Side-chain changes in a minibinder against an SMI1/KNR4 family protein

The target is an SMI1/KNR4 family protein from Gilliamella, or possibly one domain of it.

Target sequence: MEKTKFDDHFVKFPYKKEINGNKTNNGGIDLVKEPHRINEITEVSNYPWLKKFLIDVNSDSGLFMTFGCDYGVDDEILCGYIEFSFRPFQTKVLKSKLSCLDEDFYNYLKSLEHPGDWQIQPVDFARGSLCWESSTLYIENQIYDKAAVYFRGSEDAHCEWLLFHLRNFLVDYYPSLYPDLL

Starting binder: MNYRLARFFGVSDEETERFFAILDEYIEEIAENGEDFSNDKFVEFLKRKVPGVSRSVLRFFRMIRR

Predicted starting complex, target first:
């Protein structure tokens, strides 16, 4: 996973809500601590699959948490991103694993494929539709690595499919590799 | 410089180099004036430096400055 050019090494989470010019971001919300704030995220009202993704990843027993998201139409191209990482109390054990999550996700998708399918394989579609970057953020006086996965699609169903599998990877598959983590 | 993300959003390597050069110039200017970074003011600065800047470059900026 490549490191971002725009690494704001000391960007503090939760993010502040930005009200500048004609754009308002919703900021980054700590949905593990404040799950009731889910509906403050503008995108969830129109995209139930994005809302489900955010709720499930940030669930009480989850291994991961999200920091920010975006999704919408920009010049007739559907695109967005999810920022996430391991939860802070687990990152000491999994510190070196974040940079490999992109290839781990593609290996996970490949393990779901059936031999003999003649169309575009799911993993090939995902590689063409996703771009991963690492950066850092500051949580409670500590620096953590975060991932950003950028995604694009020609229709909502493509983006929904990508986040469905990413959700299953983060919520179901990856934690099954580390059953002793609490 | 990460050209991979820029290409993912349809920005050429030449446009990417120009974009980051202009970004560095803006950061230097606001640092001299004691100003905070402003997304809207940077977009105005970018449009002055690159007349007819593509929508792909503007979308790329939106994706990396959230």

All structures and binding outcomes here are computed predictions, and none has been measured.

Round 1 applies N2W/F9V/R65I to the starting binder, the initial baseline, and predicted affinity is severely compromised. In the baseline, the binder's loop residue N2 hydrogen-bonds to target E133, F9 in helix 1 rests against target C79 and Y150, and loop residue R65 lies against target F6. Valine offers much less surface than phenylalanine, but the variant cannot be placed reliably on the target, so the cause stays open.

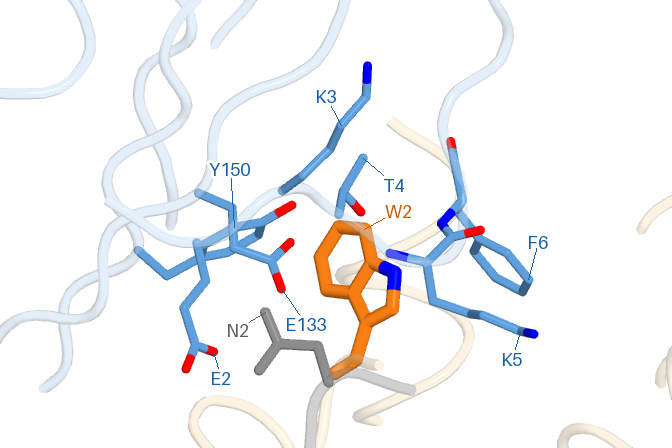
N2W laid onto the earlier pose near target T4, F6 and E133, with the old side chain gray, the new one orange and target residues blue. Each close-up shows one of several predicted models, with close polar atoms joined by dashes; the text counts only contacts that most of the models share.

Round 2 tries F8M/F9H/R59M, and the predicted grip loosens sharply. The binder's F8, in helix 1, normally nestles among target S129, L130, C131, Y150, F151 and R152, while R59 in helix 4 meets target D74 and C79. No dependable complex emerges. Losing one ring and making its neighbor polar may spoil the fit to this partly hydrophobic patch.

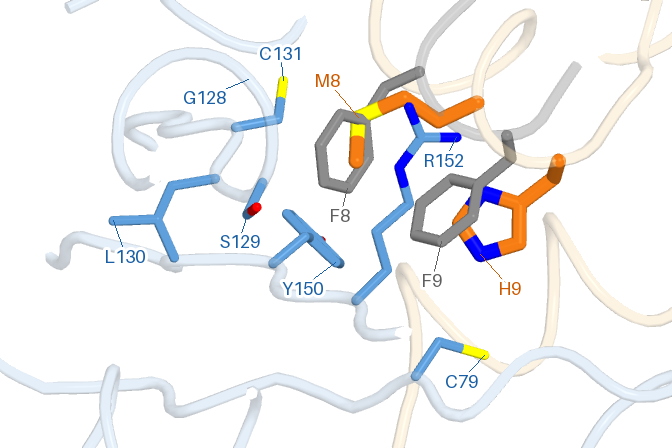
F8M and F9H near target C79, C131, Y150 and R152.

In round 3, the predicted effect of F9S/L23V/I64R is that binding gets much weaker. The binder's L23 in helix 2 and I64 in helix 4 both lean on target F6. Shortening one and charging the other, while stripping the ring from binder F9, plausibly removes too much nonpolar contact, although the variant's position is too uncertain to tell.

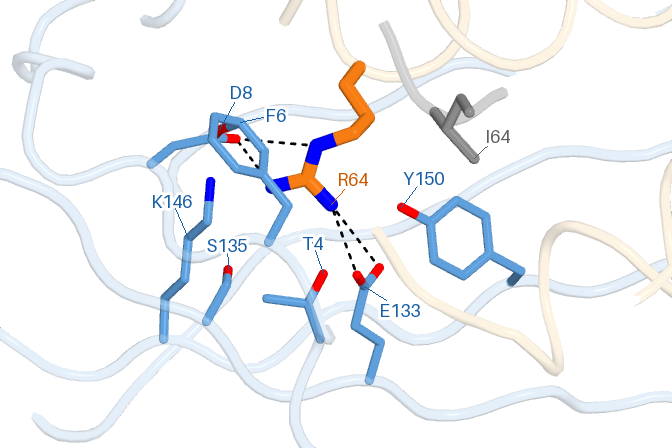
I64R near target F6, E133 and Y150.

If the binder undergoes R4Y/F8A/N39R in round 4, its complex is expected to form far less readily. Binder R4 in helix 1 had hydrogen-bonded to the backbone of target W132, and N39 in helix 3 to target E18. The new arrangement is unresolved, but alanine could fill little of the space left by binder F8.

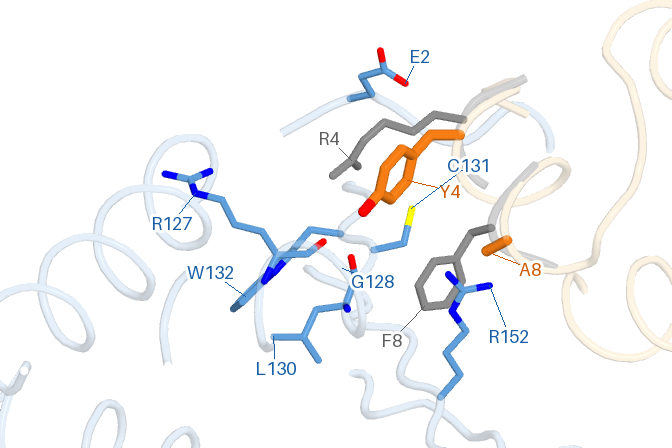
F8A and R4Y laid onto the earlier pose near target E2, C131, W132 and R152.

With L5K/F8R/R66K in round 5, modelled engagement fades drastically. Binder L5 in helix 1 ordinarily covers target C131 and Y150, and the binder's terminal R66 touches target Y81. Again no trustworthy placement results. Positive charges at positions 5 and 8 would probably be costly to bury, especially near target R152.

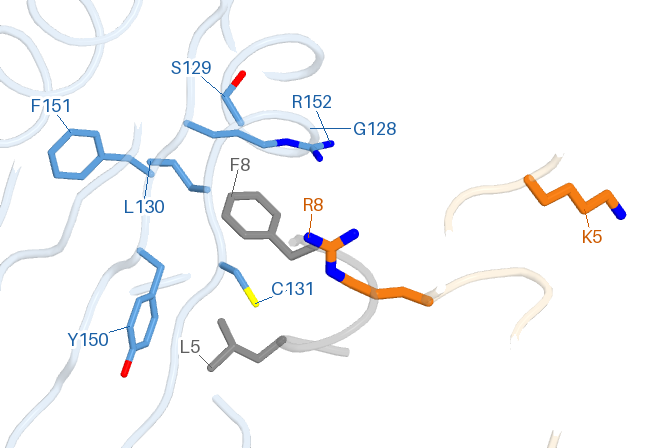
F8R and L5K laid onto the earlier pose near target C131, Y150 and R152.

Round 6 introduces N2H/D24E/I27K, and predicted affinity improves. Binder H2 keeps the hydrogen bond to target E133 and adds others to target T4 and the backbone of K5 and F6. An imidazole ring can both donate and accept hydrogen bonds, which may suit this polar loop. In binder helix 2, E24 makes no lasting contact and K27 only grazes target F6. Binder R65 also gains contacts with target Y81 and E83. No single change is isolated, and all three enter the new baseline.

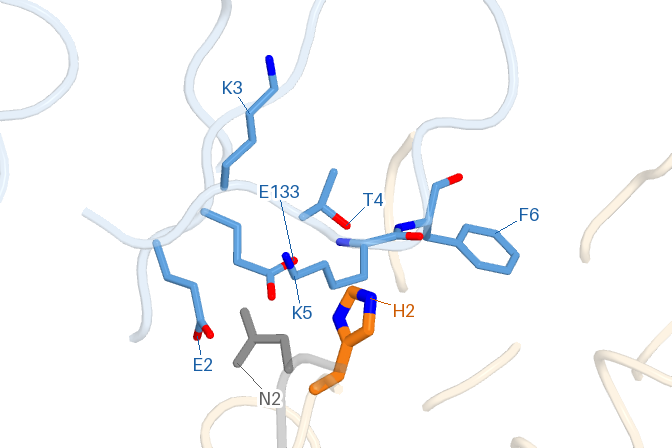
N2H beside target T4, K5, F6 and E133.

In round 7, the modelled grip of the M1E/K27L/R65S variant loosens. Binder R65 had formed a salt bridge with target E83 and a hydrogen bond with Y81, and serine keeps neither. Binder L27 loses the light touch on target F6, and E1 only brushes target K5. The whole binder also shifts, so the loss cannot be assigned to one position.

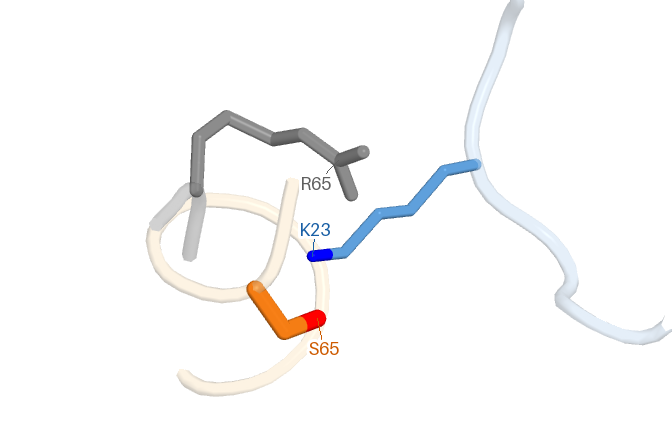
R65S near target K23, with the old binder laid onto the new pose.

The expected effect of L5F/F8L/D40E in round 8 is that binding gets far weaker. Swapping the binder's leucine and phenylalanine preserves the hydrophobicity of helix 1, yet no credible complex remains, suggesting that shape matters around target C131 and Y150. The change to binder D40 in helix 3, which had hydrogen-bonded to target N20, may also contribute.

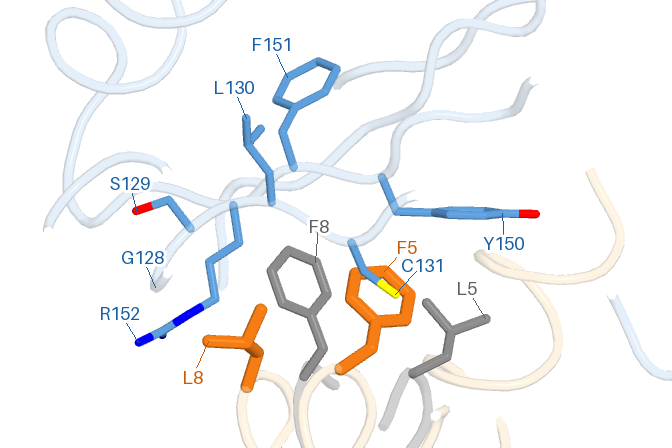
F8L and L5F near target L130, C131, Y150 and R152.

If the binder undergoes H2R/L23K/S56K in round 9, the complex is predicted to form about as readily. Binder R2 gives up the hydrogen bonds to the target's N-terminal loop but gains a salt bridge with E133 and a hydrogen bond to Y150, perhaps an even trade. Binder K23 loses contact with target F6, and position 56 in helix 4 still has no steady partner. The baseline stays.

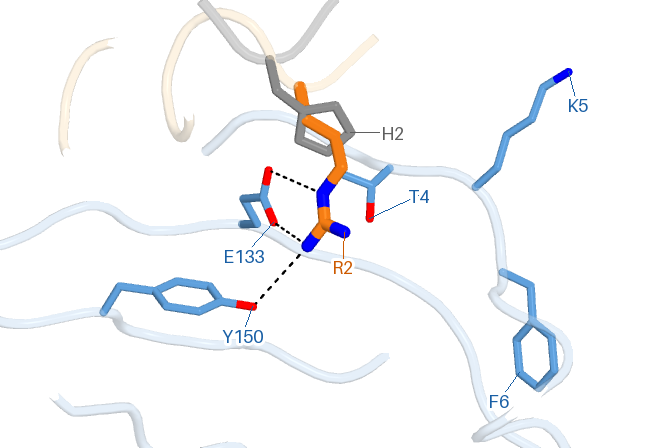
H2R near target T4, E133 and Y150.

With M1W/H2M/R65F in round 10, engagement is predicted to fade sharply. Binder W1 gains contact with target E2, K5 and F6, but M2 retains none of histidine's hydrogen bonds, and F65 leaves target Y81 and E83. The added nonpolar surface apparently fails to make up for the lost polar interactions.

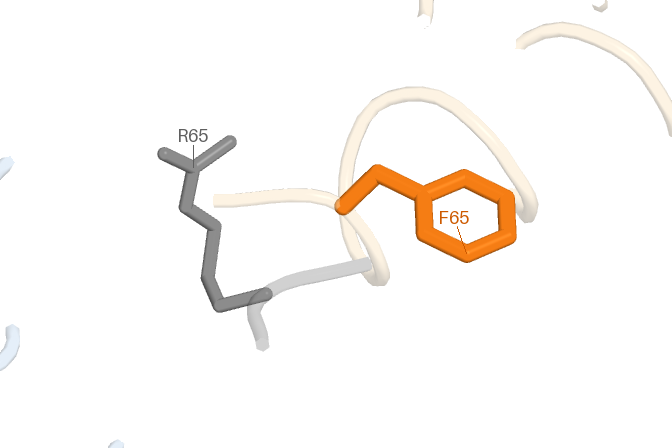
R65F with the old binder laid onto the new pose and no target residue close enough to draw.

Round 11 tests L5I/R55L/I64V, and predicted affinity is heavily compromised. Binder I5 still reaches target E133 but loses C131 and Y150, possibly because isoleucine branches closer to the backbone than leucine. In binder helix 4, V64 keeps target F6 and L55 skims target D74. The binder also moves, and its R65 loses target Y81 and E83.

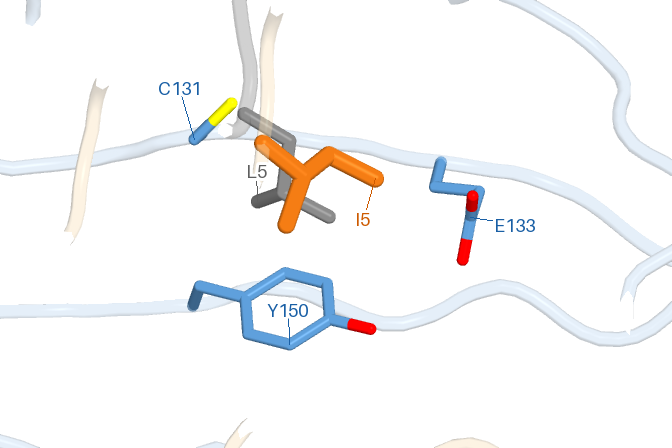
L5I near target C131, E133 and Y150.

In round 12, the computed grip of the R4M/R62S/R66K variant loosens greatly. Binder R62 in helix 4 had formed a salt bridge with target D70, which short, neutral serine cannot replace. Binder K66 keeps its charge but loses arginine's contacts with target F6, V11, S135 and K146, while M4 trades target C131 for E2.

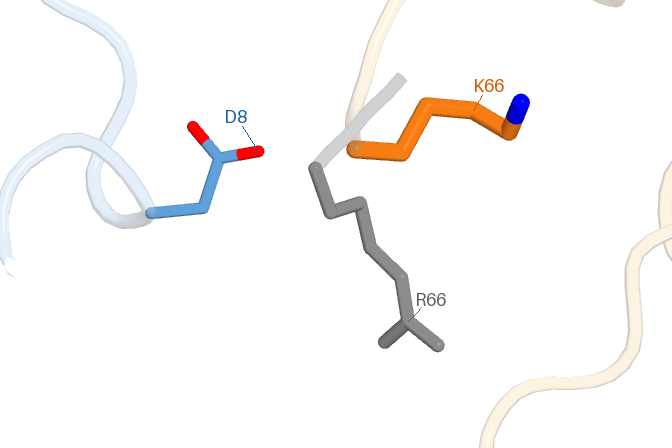
R66K near target D8, with the old binder laid onto the new pose.

The modelled effect of R4K/R62Q/R66Y in round 13 is that binding gets much weaker. Binder K4 preserves the contact with target C131, but Q62 loses the bridge to target D70, and Y66 keeps only a new backbone hydrogen bond to target H9. This suggests that arginine matters at binder position 62, 66 or both, since the two have been replaced together.

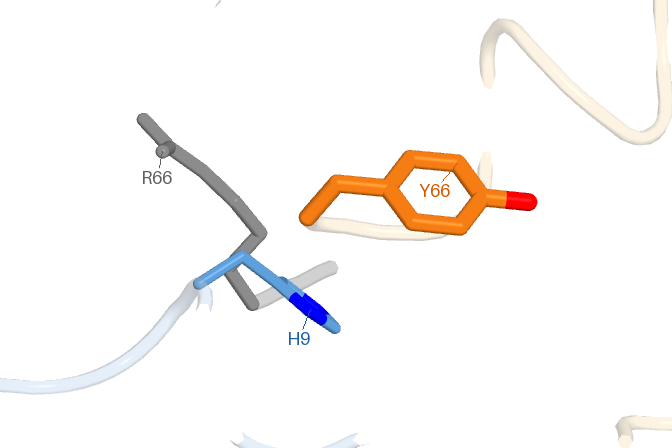
R66Y near target H9, with the old binder laid onto the new pose.

If the binder undergoes L23M/R65S/R66E in round 14, the complex is expected to form far less readily. Binder M23 still meets target F6, but S65 and E66 have only glancing contacts. The binder's tail has gone from two positive side chains to one negative, probably a poor match for a surface bearing target E83.

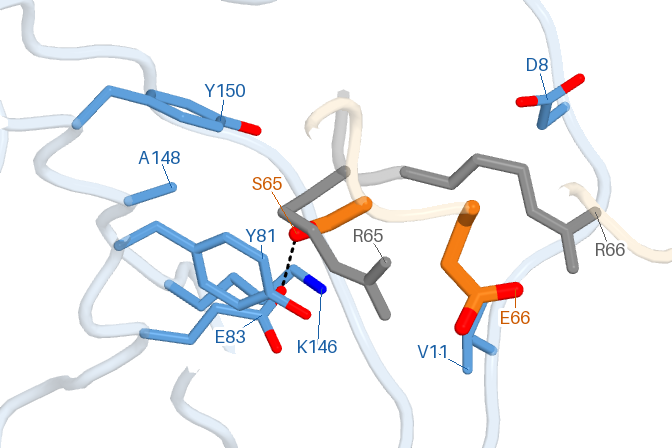
R65S and R66E near target V11, Y81, E83 and K146.

With H2N/E24D/S38D in round 15, engagement is expected to fade. Back as asparagine, binder position 2 holds only target E133, and binder R65 loses target Y81 and E83. Binder D24 has no steady partner, and loop residue D38 just brushes target N20. Undoing part of round 6 thus supports a role for histidine, without isolating it.

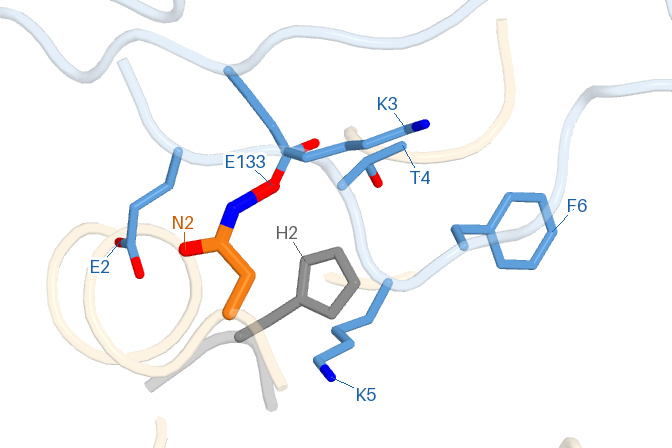
H2N beside target T4, K5, F6 and E133.

Round 16 brings F8W/F37L/D40T, and predicted affinity is essentially unaltered. Binder W8 keeps all of phenylalanine's neighbors, reaches target C79 and hydrogen-bonds to the backbone of target G128 and L130, so the site seems to accept a larger aromatic ring. In a shifted pose, binder loop residue L37 exchanges target F6 for a backbone hydrogen bond to T24, and binder T40 loses target N20, perhaps offsetting any gain. The baseline is kept.

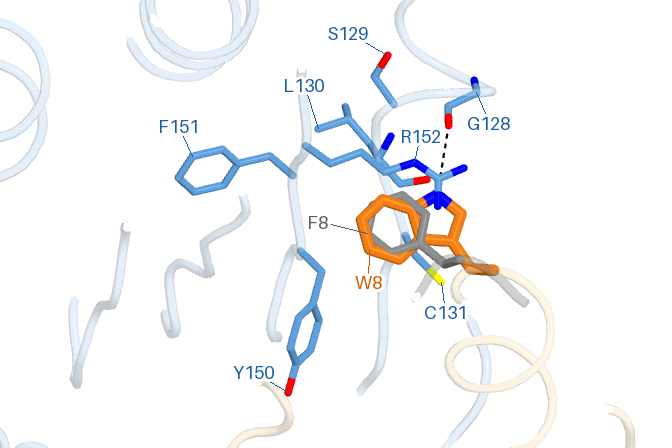
F8W among target G128, L130, C131, Y150 and R152.

In round 17, the predicted grip of the D36E/D40S/R65S variant tightens. The changed residues explain little directly: binder loop residue E36 has no steady contact, S40 loses target N20, and S65 only grazes target Y81. The binder settles differently, however, with K27 forming a salt bridge to target D7, M63 regaining target Y150 and R66 moving onto target Y81. Since R65S also appears in rounds 7 and 14, its effect may depend on its companions, and only here are K27 and R66 both retained. All three changes join the baseline.

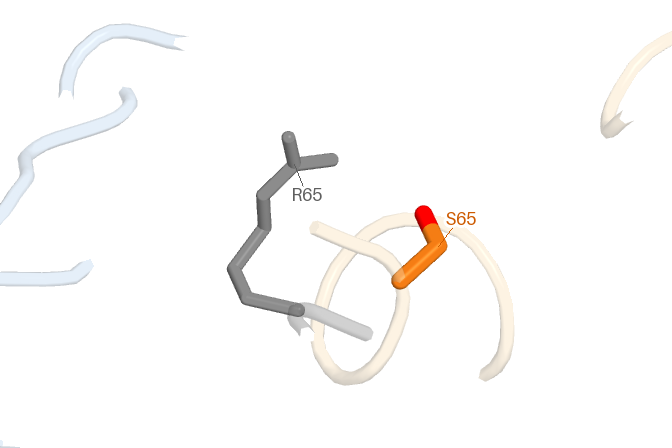
R65S with the old binder laid onto the new pose and no target residue near enough to show.

The predicted effect of L5Q/F8K/F9Y in round 18 is that binding gets far weaker. All three changes add polarity to the face of binder helix 1 that covers target C79, C131 and Y150. The variant cannot be positioned with any certainty, consistent with this face needing to stay nonpolar.

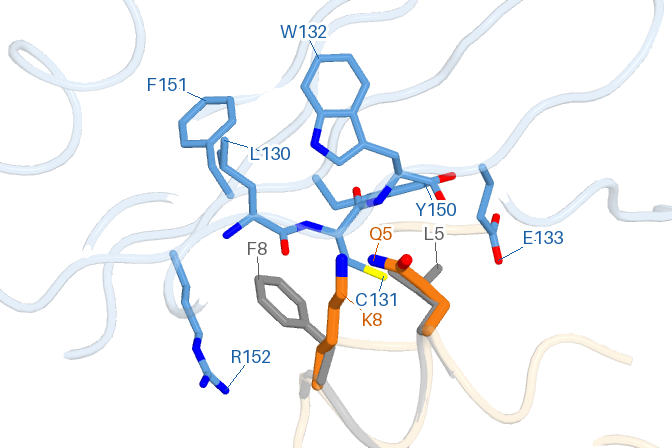
F8K and L5Q laid onto the earlier pose near target C131, E133, Y150 and R152.

The best design is that of round 17, carrying N2H/D24E/I27K/D36E/D40S/R65S. Its interface is modelled with confidence, and it is predicted to bind far better than the starting binder.

Final binder: MHYRLARFFGVSDEETERFFAILEEYKEEIAENGEEFSNSKFVEFLKRKVPGVSRSVLRFFRMISR

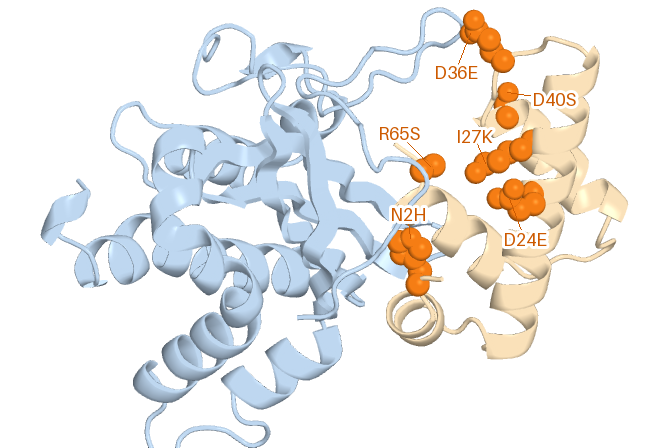
The final complex, with the target pale blue, the binder pale orange and side chains that differ from the start as orange spheres.

The predictions favor a hydrophobic core made of binder L5, F8 and F9, joined by M63, over the target strands bearing C79, C131 and Y150. Position 8 appears to need a large aromatic ring, either phenylalanine or tryptophan, while leucine at 5 and phenylalanine at 9 are best kept. Around this core, they favor histidine at binder position 2, with arginine tolerated, to engage target E133. Positive side chains suit the target's acidic residues: binder K27 pairs with D7, R55 and R59 with D74, R62 with D70, and R66 with E83. Binder position 65 can be small when K27 and R66 remain. Because every round combines changes, these preferences are inferences, but the predictions argue against shrinking, reshaping or charging the core, apart from tryptophan at 8, and against removing the arginines at binder positions 62 and 66.